Our target is a bacterial protein containing an SRPBCC domain, and the sequence here may be just one domain of it.

Target sequence: MASGLTAEASVEIAAPVGRVWAALTDPTLVKQYFFGTELDTDWKVGGRIVFRGVWEGKTYEDGGTVLAFEPQQRLAYTYWSNFSGLPDTEENRQRVEQRVREHNGKTTVTISQDNVPDEESREHSSANWAMVLGQLKTLVEAQGA

We start from a minibinder of 73 residues: SRRERRRELLRELRSELRLLRAYFILIVWFLRRPGKPYDFGPGRFSREQFRMAIQQFIQTFRRILRLIRELRQ

Folding the sequences together gives this model.
């Protein structure tokens, strides 16, 4: 049962939803704003989603299963990291959801992540997602400038 | 219209203030817990990302000042 706290962040990007969605789902763009993270997925619901990277000299491979993929609306996936030291069980998995909504040529992106164990962690996870979204905003708005 | 432009600037300002707060939280987090970040998902926080958070804080602050100047005109 996923009953922990939820971390959340949102940003408004001065770009149409199609361009924002491309940046959320295209591994070559993800790598640019997500600290060099290599996204590996076919975006098939029930399929695998993997995030690979290096953190302070250590490689990591995180991810799970795609739960939803609704073009230009939302995507969701389960998330677990071997780096966590916890067993990969349903109790330890988190659900990450990314939603987009366009209004007047601008797009709001909201990312949420559940099953966060305490308020300190929720605040820092929210801030970390906000930093990712800030990098996304910079990348996408530079494409339209 | 002038009123529509002002509403857009205020919306943008609120968005920039949320980012500024987030960068500040990350900077403080790193200063409190150097070398022992807990991982909560993709995009782990590192020394490189700490430098980026400082840079982004400064750039966001500059954008906020520009927005305030535009709102005062």
């Amino acid at each position: 049962m996923a009953s922990g706290l939820t971390a959340e962040a949102s940003v408004e990007i001065a770009a149409p939803v199609g361009r924002v969605w491309a940046a959320l789902t295209d591994p070559t763009l993800v790598k640019q704003y997500f600290f060099g993270t290599e996204l590996d997925t076919d975006w098939k619901v029930g399929g695998r989603i993997v995030f690979r990277g290096v953190w302070e000299g250590k490689t990591y491979e995180d991810g799970g299963t795609v739960l939803a993929f609704e073009p230009q609306q939302r995507l969701a996936y389960t998330y677990w990291s071997n780096f966590s030291g916890l067993p990969d069980t349903e109790e330890n998995r988190q659900r990450v959801e990314q939603r987009v909504r366009e209004h007047n040529g601008k797009t709001t992106v909201t990312i949420s992540q559940d099953n966060v164990p305490d308020e300190e962690s929720r605040e820092h996870s929210s801030a970390n997602w906000a930093m990712v979204l800030g990098q996304l905003k910079t990348l996408v708005e530079a494409q339209g400038a | 219209s002038r009123r529509e432009r002002r509403r857009e600037l205020l919306r943008e300002l609120r968005s920039e203030l949320r980012l500024l707060r987030a960068y500040f939280i990350l900077i403080v987090w790193f200063l409190r817990r150097p070398g022992k970040p807990y991982d909560f998902g993709p995009g782990r926080f590192s020394r490189e990302q700490f430098r980026m958070a400082i840079q982004q804080f400064i750039q966001t602050f500059r954008r906020i000042l520009r927005l305030i100047r535009e709102l005062r005109q």

The site has two parts: a target helix including E120 through K137, and neighboring strands and loops that carry F34, F35, W55, Y79 and F83. The binder meets them with two helices and a connecting loop.

Every structure and every effect on binding here comes from computation, not experiment. Each candidate adds binder mutations to the best design so far, which we call the template.

## Candidate 1

A22S/F40L/A53W is predicted to weaken binding greatly. In the template, the binder's two alanines rest against target A127 and M131, and its F40 against target S125 and N128. A tryptophan might not fit where an alanine sits, but this candidate cannot be placed reliably, so the cause stays open.

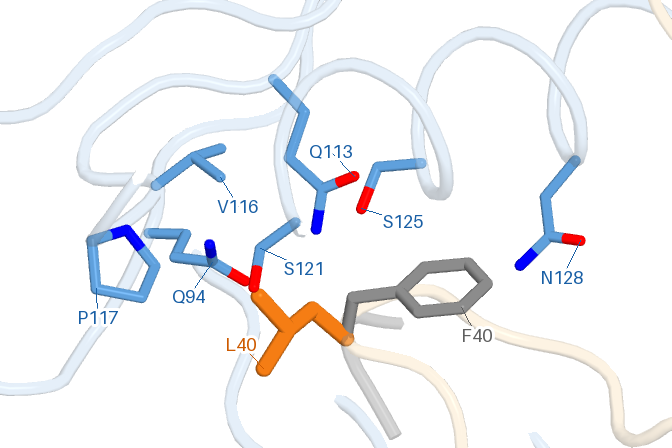
F40L near target Q113, S125 and N128, with the old side chain gray, the new one orange and target residues blue. Only one of the repeated predictions is pictured each time, with dashes for its possible hydrogen bonds; the text goes by what most predictions agree on, which may be fewer bonds.

## Candidate 2

A22K/W29Y/S46I ranks far lower. It puts a long, charged side chain opposite target A127 and shrinks the ring lying on target E120 and H124, while S46 has little contact to lose. Again the modelled complex is too uncertain to interpret.

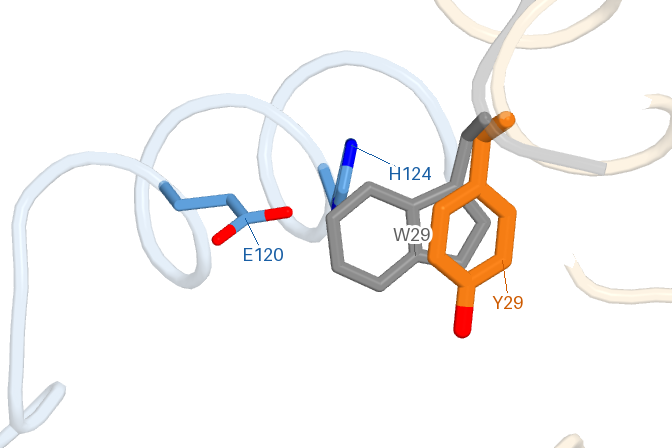
W29Y beside target E120 and H124.

## Candidate 3

With F40H/G43T/F45D, predicted affinity rises. Binder H40 keeps the backbone hydrogen bond to target Q113 and leans on P117 instead of S125 and N128. Binder position 45 trades a backbone bond to target W55 for a hydrogen bond to H124, and T43 only grazes the surface. Polar side chains may suit this loop, though we cannot separate their contributions. All three enter the template.

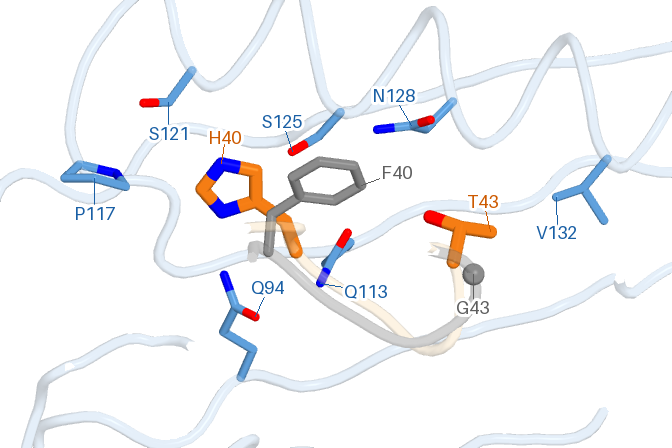
F40H and G43T with target Q113, P117, N128 and V132.

## Candidate 4

R21Y/A22L/Q56T is inferior by the score. Binder L22 reaches target A130 as well as A127, and T56 hydrogen-bonds to target Q135. However, the salt bridge from R21 to target E123 becomes a neutral hydrogen bond, and the binder shifts, losing loop contacts with target F83, W129 and Y60. Extra bulk at position 22 may be displacing it.

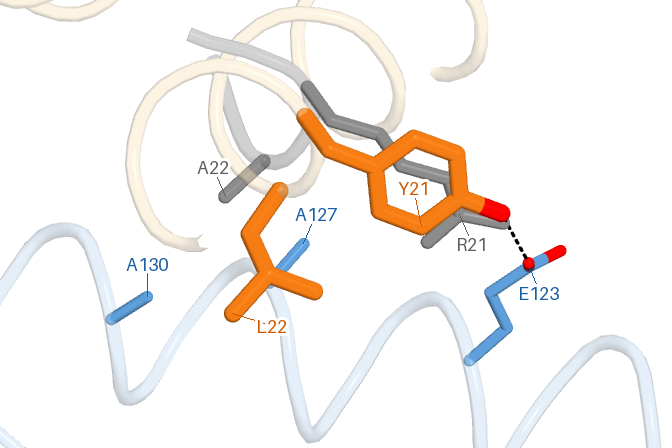
A22L and R21Y facing target E123, A127 and A130.

## Candidate 5

Y23S/D39V/D45T is computed to be unfavorable. Binder V39 finds target F83 and S84, but S23 loses the tyrosine's packing against target M131, and T45 lacks the hydrogen bond to target H124. These losses plausibly outweigh the gains.

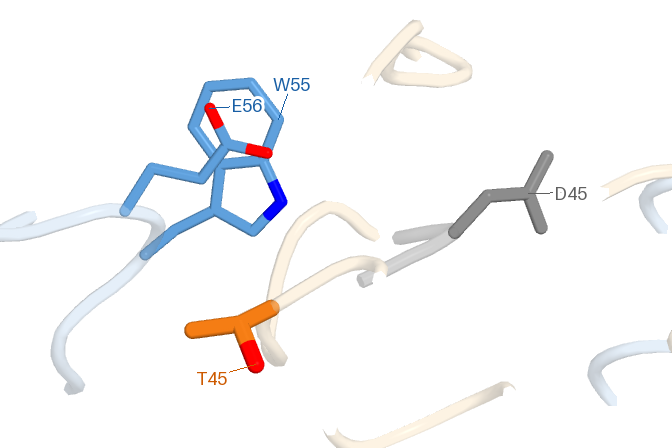
D45T near target W55 and E56, with the old binder laid onto the new pose.

## Candidate 6

D39E is predicted to strengthen binding. The aspartate has no lasting partner, whereas the glutamate rests against target F83. The charge is unchanged, so the likely advantage is reach: one more methylene to lay against the ring. We carry E39 forward.

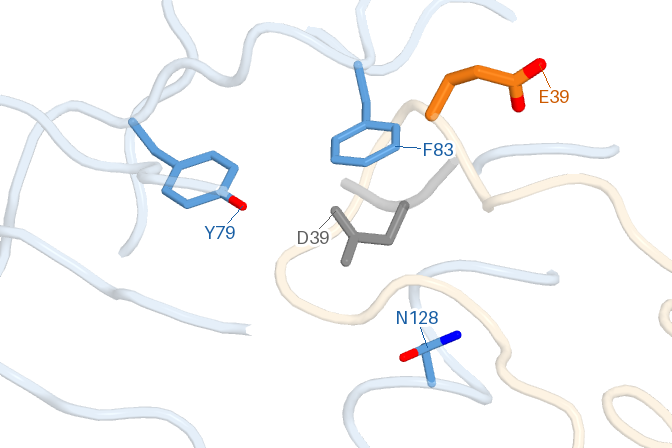
D39E with target Y79, F83 and N128.

## Candidate 7

For A22L/R44Q/S46K, predicted affinity falls sharply. Binder R44 lies against target W55, Y60 and F83 and forms a salt bridge with D62. Glutamine merely brushes the site, and K46 finds no stable partner. As before, L22 comes with a shifted binder, so both crowding and lost loop contacts may contribute.

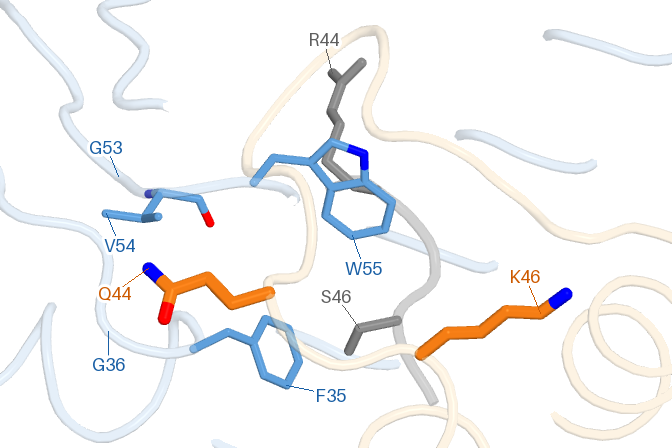
R44Q and S46K near target F35, V54 and W55, with the old binder laid onto the new pose.

## Candidate 8

Y38R/H40M/Q56K ranks lower. Binder Y38 lies on target H124 and S125, hydrogen-bonding to S125 and the S121 backbone, and arginine keeps none of this. M40 packs more widely but loses its backbone bonds to target Q113 and S125. New bonds from K56 to target Q135 and T138 apparently cannot compensate.

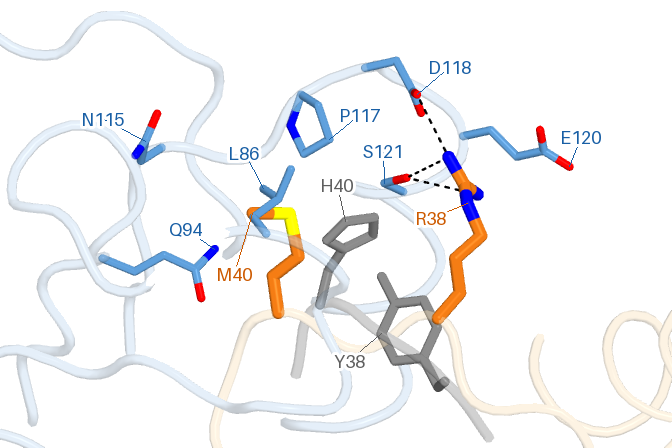
H40M and Y38R among target L86, Q94, P117 and S121.

## Candidate 9

I25N/G41M/P42M is computed to be strongly unfavorable. Binder N25 gives up the packing against target E123 and A127. Both methionines find aromatic partners, yet the backbone bonds from binder positions 41 and 40 to target Y79 and Q113 disappear. Glycine permits unusual backbone angles and proline restricts them, so replacing both may distort the turn.

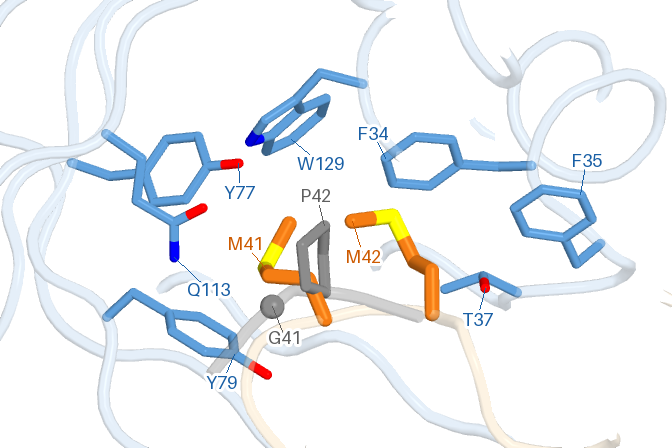
P42M and G41M near target F34, F35, Y79 and W129.

## Candidate 10

W29K/Y38S/D45L is far inferior by the score. Binder K29 still touches target H124 but loses E120, S38 leaves the target helix, and L45 gives up hydrogen bonds to target H124 and N128. All three mutations loosen contact with the same helix, which may explain the size of the drop.

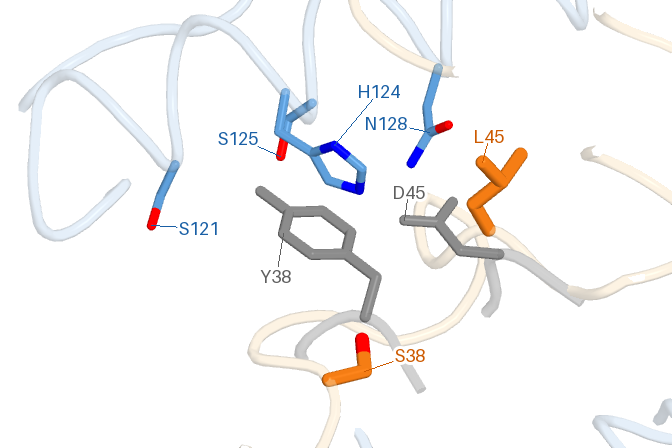
Y38S and D45L with target S121, H124, S125 and N128.

## Candidate 11

R11W/L26S/R44L is predicted to weaken binding. Binder L44 preserves the arginine's aromatic contacts but cannot form its salt bridge with target D62, and W11 likewise loses one with target E12. Meanwhile, S26 hardly reaches target A127, N128 and M131, which leucine covers. Lost charge pairing, lost packing or both could be responsible.

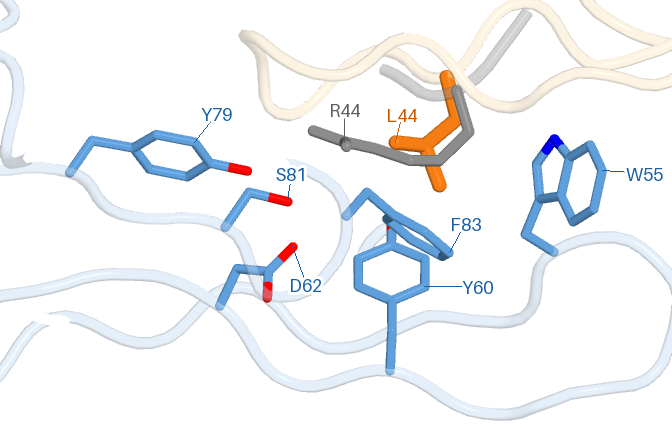
R44L among target W55, Y60, D62 and F83.

## Candidate 12

R33H/Y38W/R44Y is superior by the score. Binder H33 hydrogen-bonds to target E120, where R33 has no lasting contact. The larger ring of W38 keeps target H124 and S125 and extends to N128 and W129. Y44 leaves the arginine's partners, settling against target F34 and F35 and hydrogen-bonding to N128. Elsewhere, binder E39 and H40 gain bonds to target S81 and Q94, while D45 loses its bond to target H124.

So the salt bridge from position 44 seems dispensable when other contacts replace it. The three mutations share the credit and join the template.

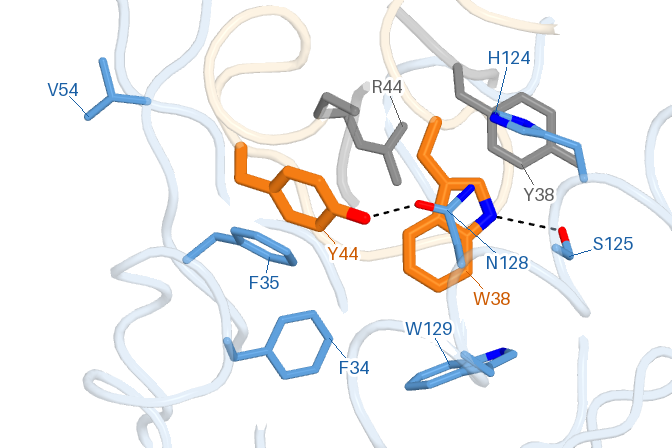
Y38W and R44Y against target F34, F35, H124, S125, N128 and W129.

## Candidate 13

With L19A/I25K/W38Y, predicted affinity falls steeply. Binder A19 loses the leucine's contacts with target A130 and G134, and Y38 does not reach target W129. K25 exchanges packing for a salt bridge with target E123. That charge pair appears a poor substitute for nonpolar contact along the helix, though we cannot isolate the tryptophan's share.

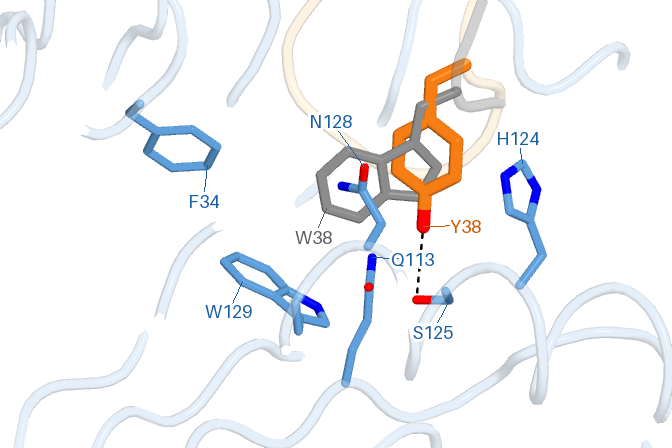
W38Y beside target H124, S125, N128 and W129.

## Candidate 14

I25L ranks about level with the template. Leucine keeps target E123 but loses A127, while binder W29 gains contacts with target E120 and H124. Either branched, nonpolar side chain seems acceptable here, and I25 stays.

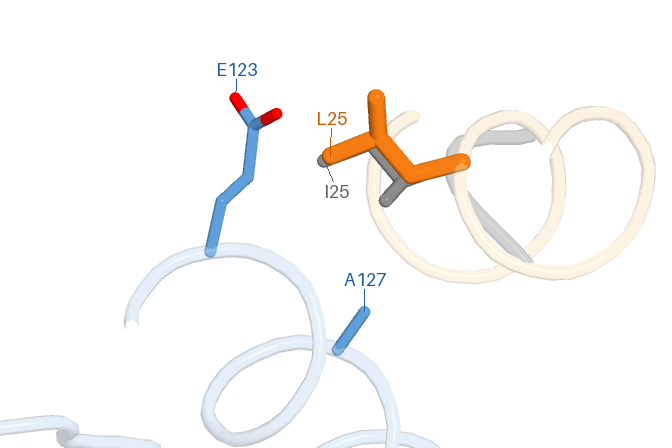
I25L facing target E123 and A127.

## Candidate 15

H40P/M52I/Q56A is computed to be unfavorable. Binder P40 retains the backbone bond to target Q113 but loses the hydrogen bond to Q94, and its neighbor E39 detaches from target S81, F83 and S84. Perhaps proline constrains the loop awkwardly. I52 adds contact with target M131, but A56 cannot hydrogen-bond to target Q135, another possible cost.

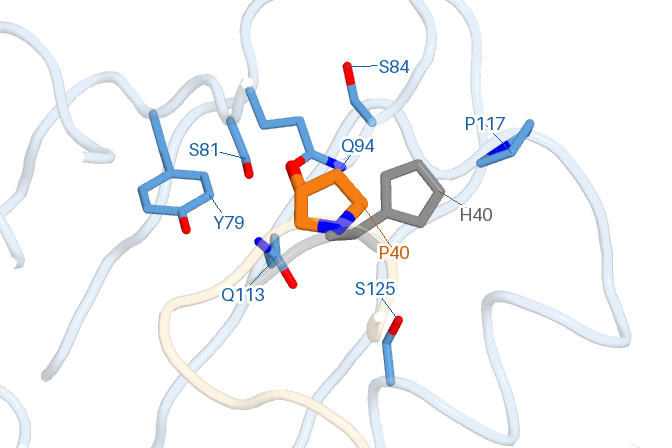
H40P near target S81, S84, Q94 and Q113.

## Candidate 16

L26Q is predicted to weaken binding. Glutamine still touches target A127 and M131 and even hydrogen-bonds to H124 and N128, although binder Q56 loses its bond to target Q135. Burying an amide means stripping away its water, and the new bonds probably do not repay that cost. Leucine seems the better match.

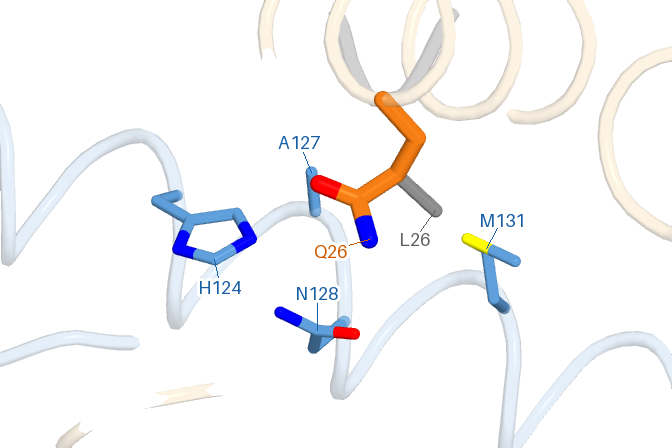
L26Q against target H124, A127, N128 and M131.

## Candidate 17

H40Y leaves predicted affinity essentially unchanged. Tyrosine preserves the packing against target S84 and P117 and the backbone bond to Q113. It loses the hydrogen bond to target Q94 but reaches S121, apparently an even trade. The template keeps H40.

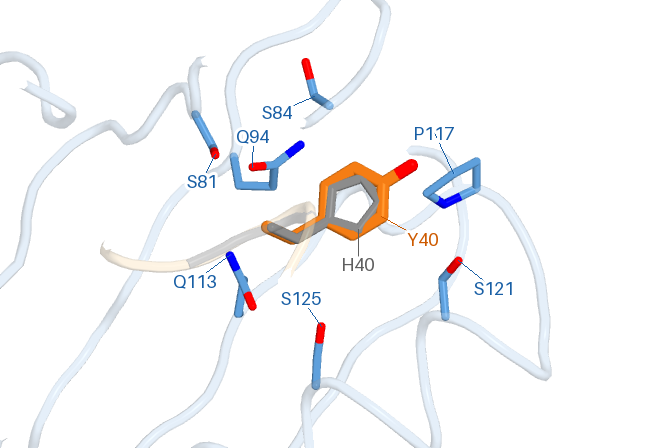
H40Y among target S84, Q94, Q113, P117 and S121.

## What the predictions favor

The best design is candidate 12, which ranks far higher than the start and carries R33H/Y38W/D39E/F40H/G43T/R44Y/F45D.

Final sequence: SRRERRRELLRELRSELRLLRAYFILIVWFLRHPGKPWEHGPTYDSREQFRMAIQQFIQTFRRILRLIRELRQ

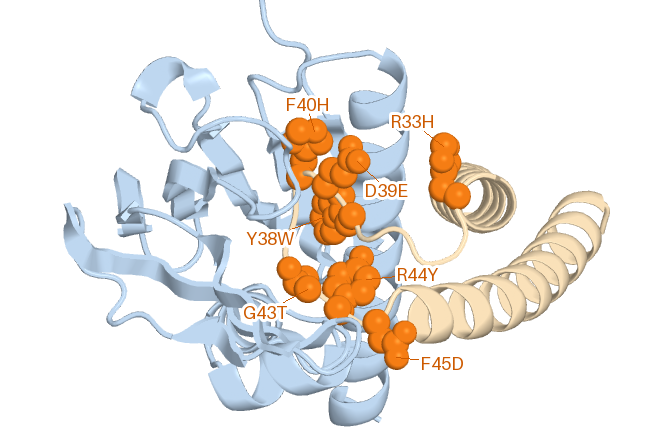
The final complex, with the target pale blue, the binder pale orange and side chains that differ from the start as orange spheres.

Notice that every retained mutation lies in the binder's loop. There, the predictions favor glutamate at 39 to reach target F83, the one gain shown by a single mutation. Histidine or tyrosine suits position 40, with its backbone bonded to target Q113. Combined mutations suggest a large aromatic at 38 against the target helix, tyrosine at 44 beside target F34 and F35, and an intact G41–P42 turn at target Y79. In the final model, binder T43 takes over the contacts with target W55, Y60, D62 and F83.

On the binder's helices, the predictions favor keeping a small alanine at 22 and nonpolar packing from L19, Y23, L26, W29 and isoleucine or leucine at 25, along the target stretch from E123 to G134. Salt bridges from binder R11 and R21 to target E12 and E123 flank that surface.

They argue against bulk at 22, against short or polar replacements for those packing residues, and against loop changes that sacrifice the backbone bonds to target Y79 and Q113. Along this target helix, an extra hydrogen bond or salt bridge is not expected to make up for lost nonpolar packing.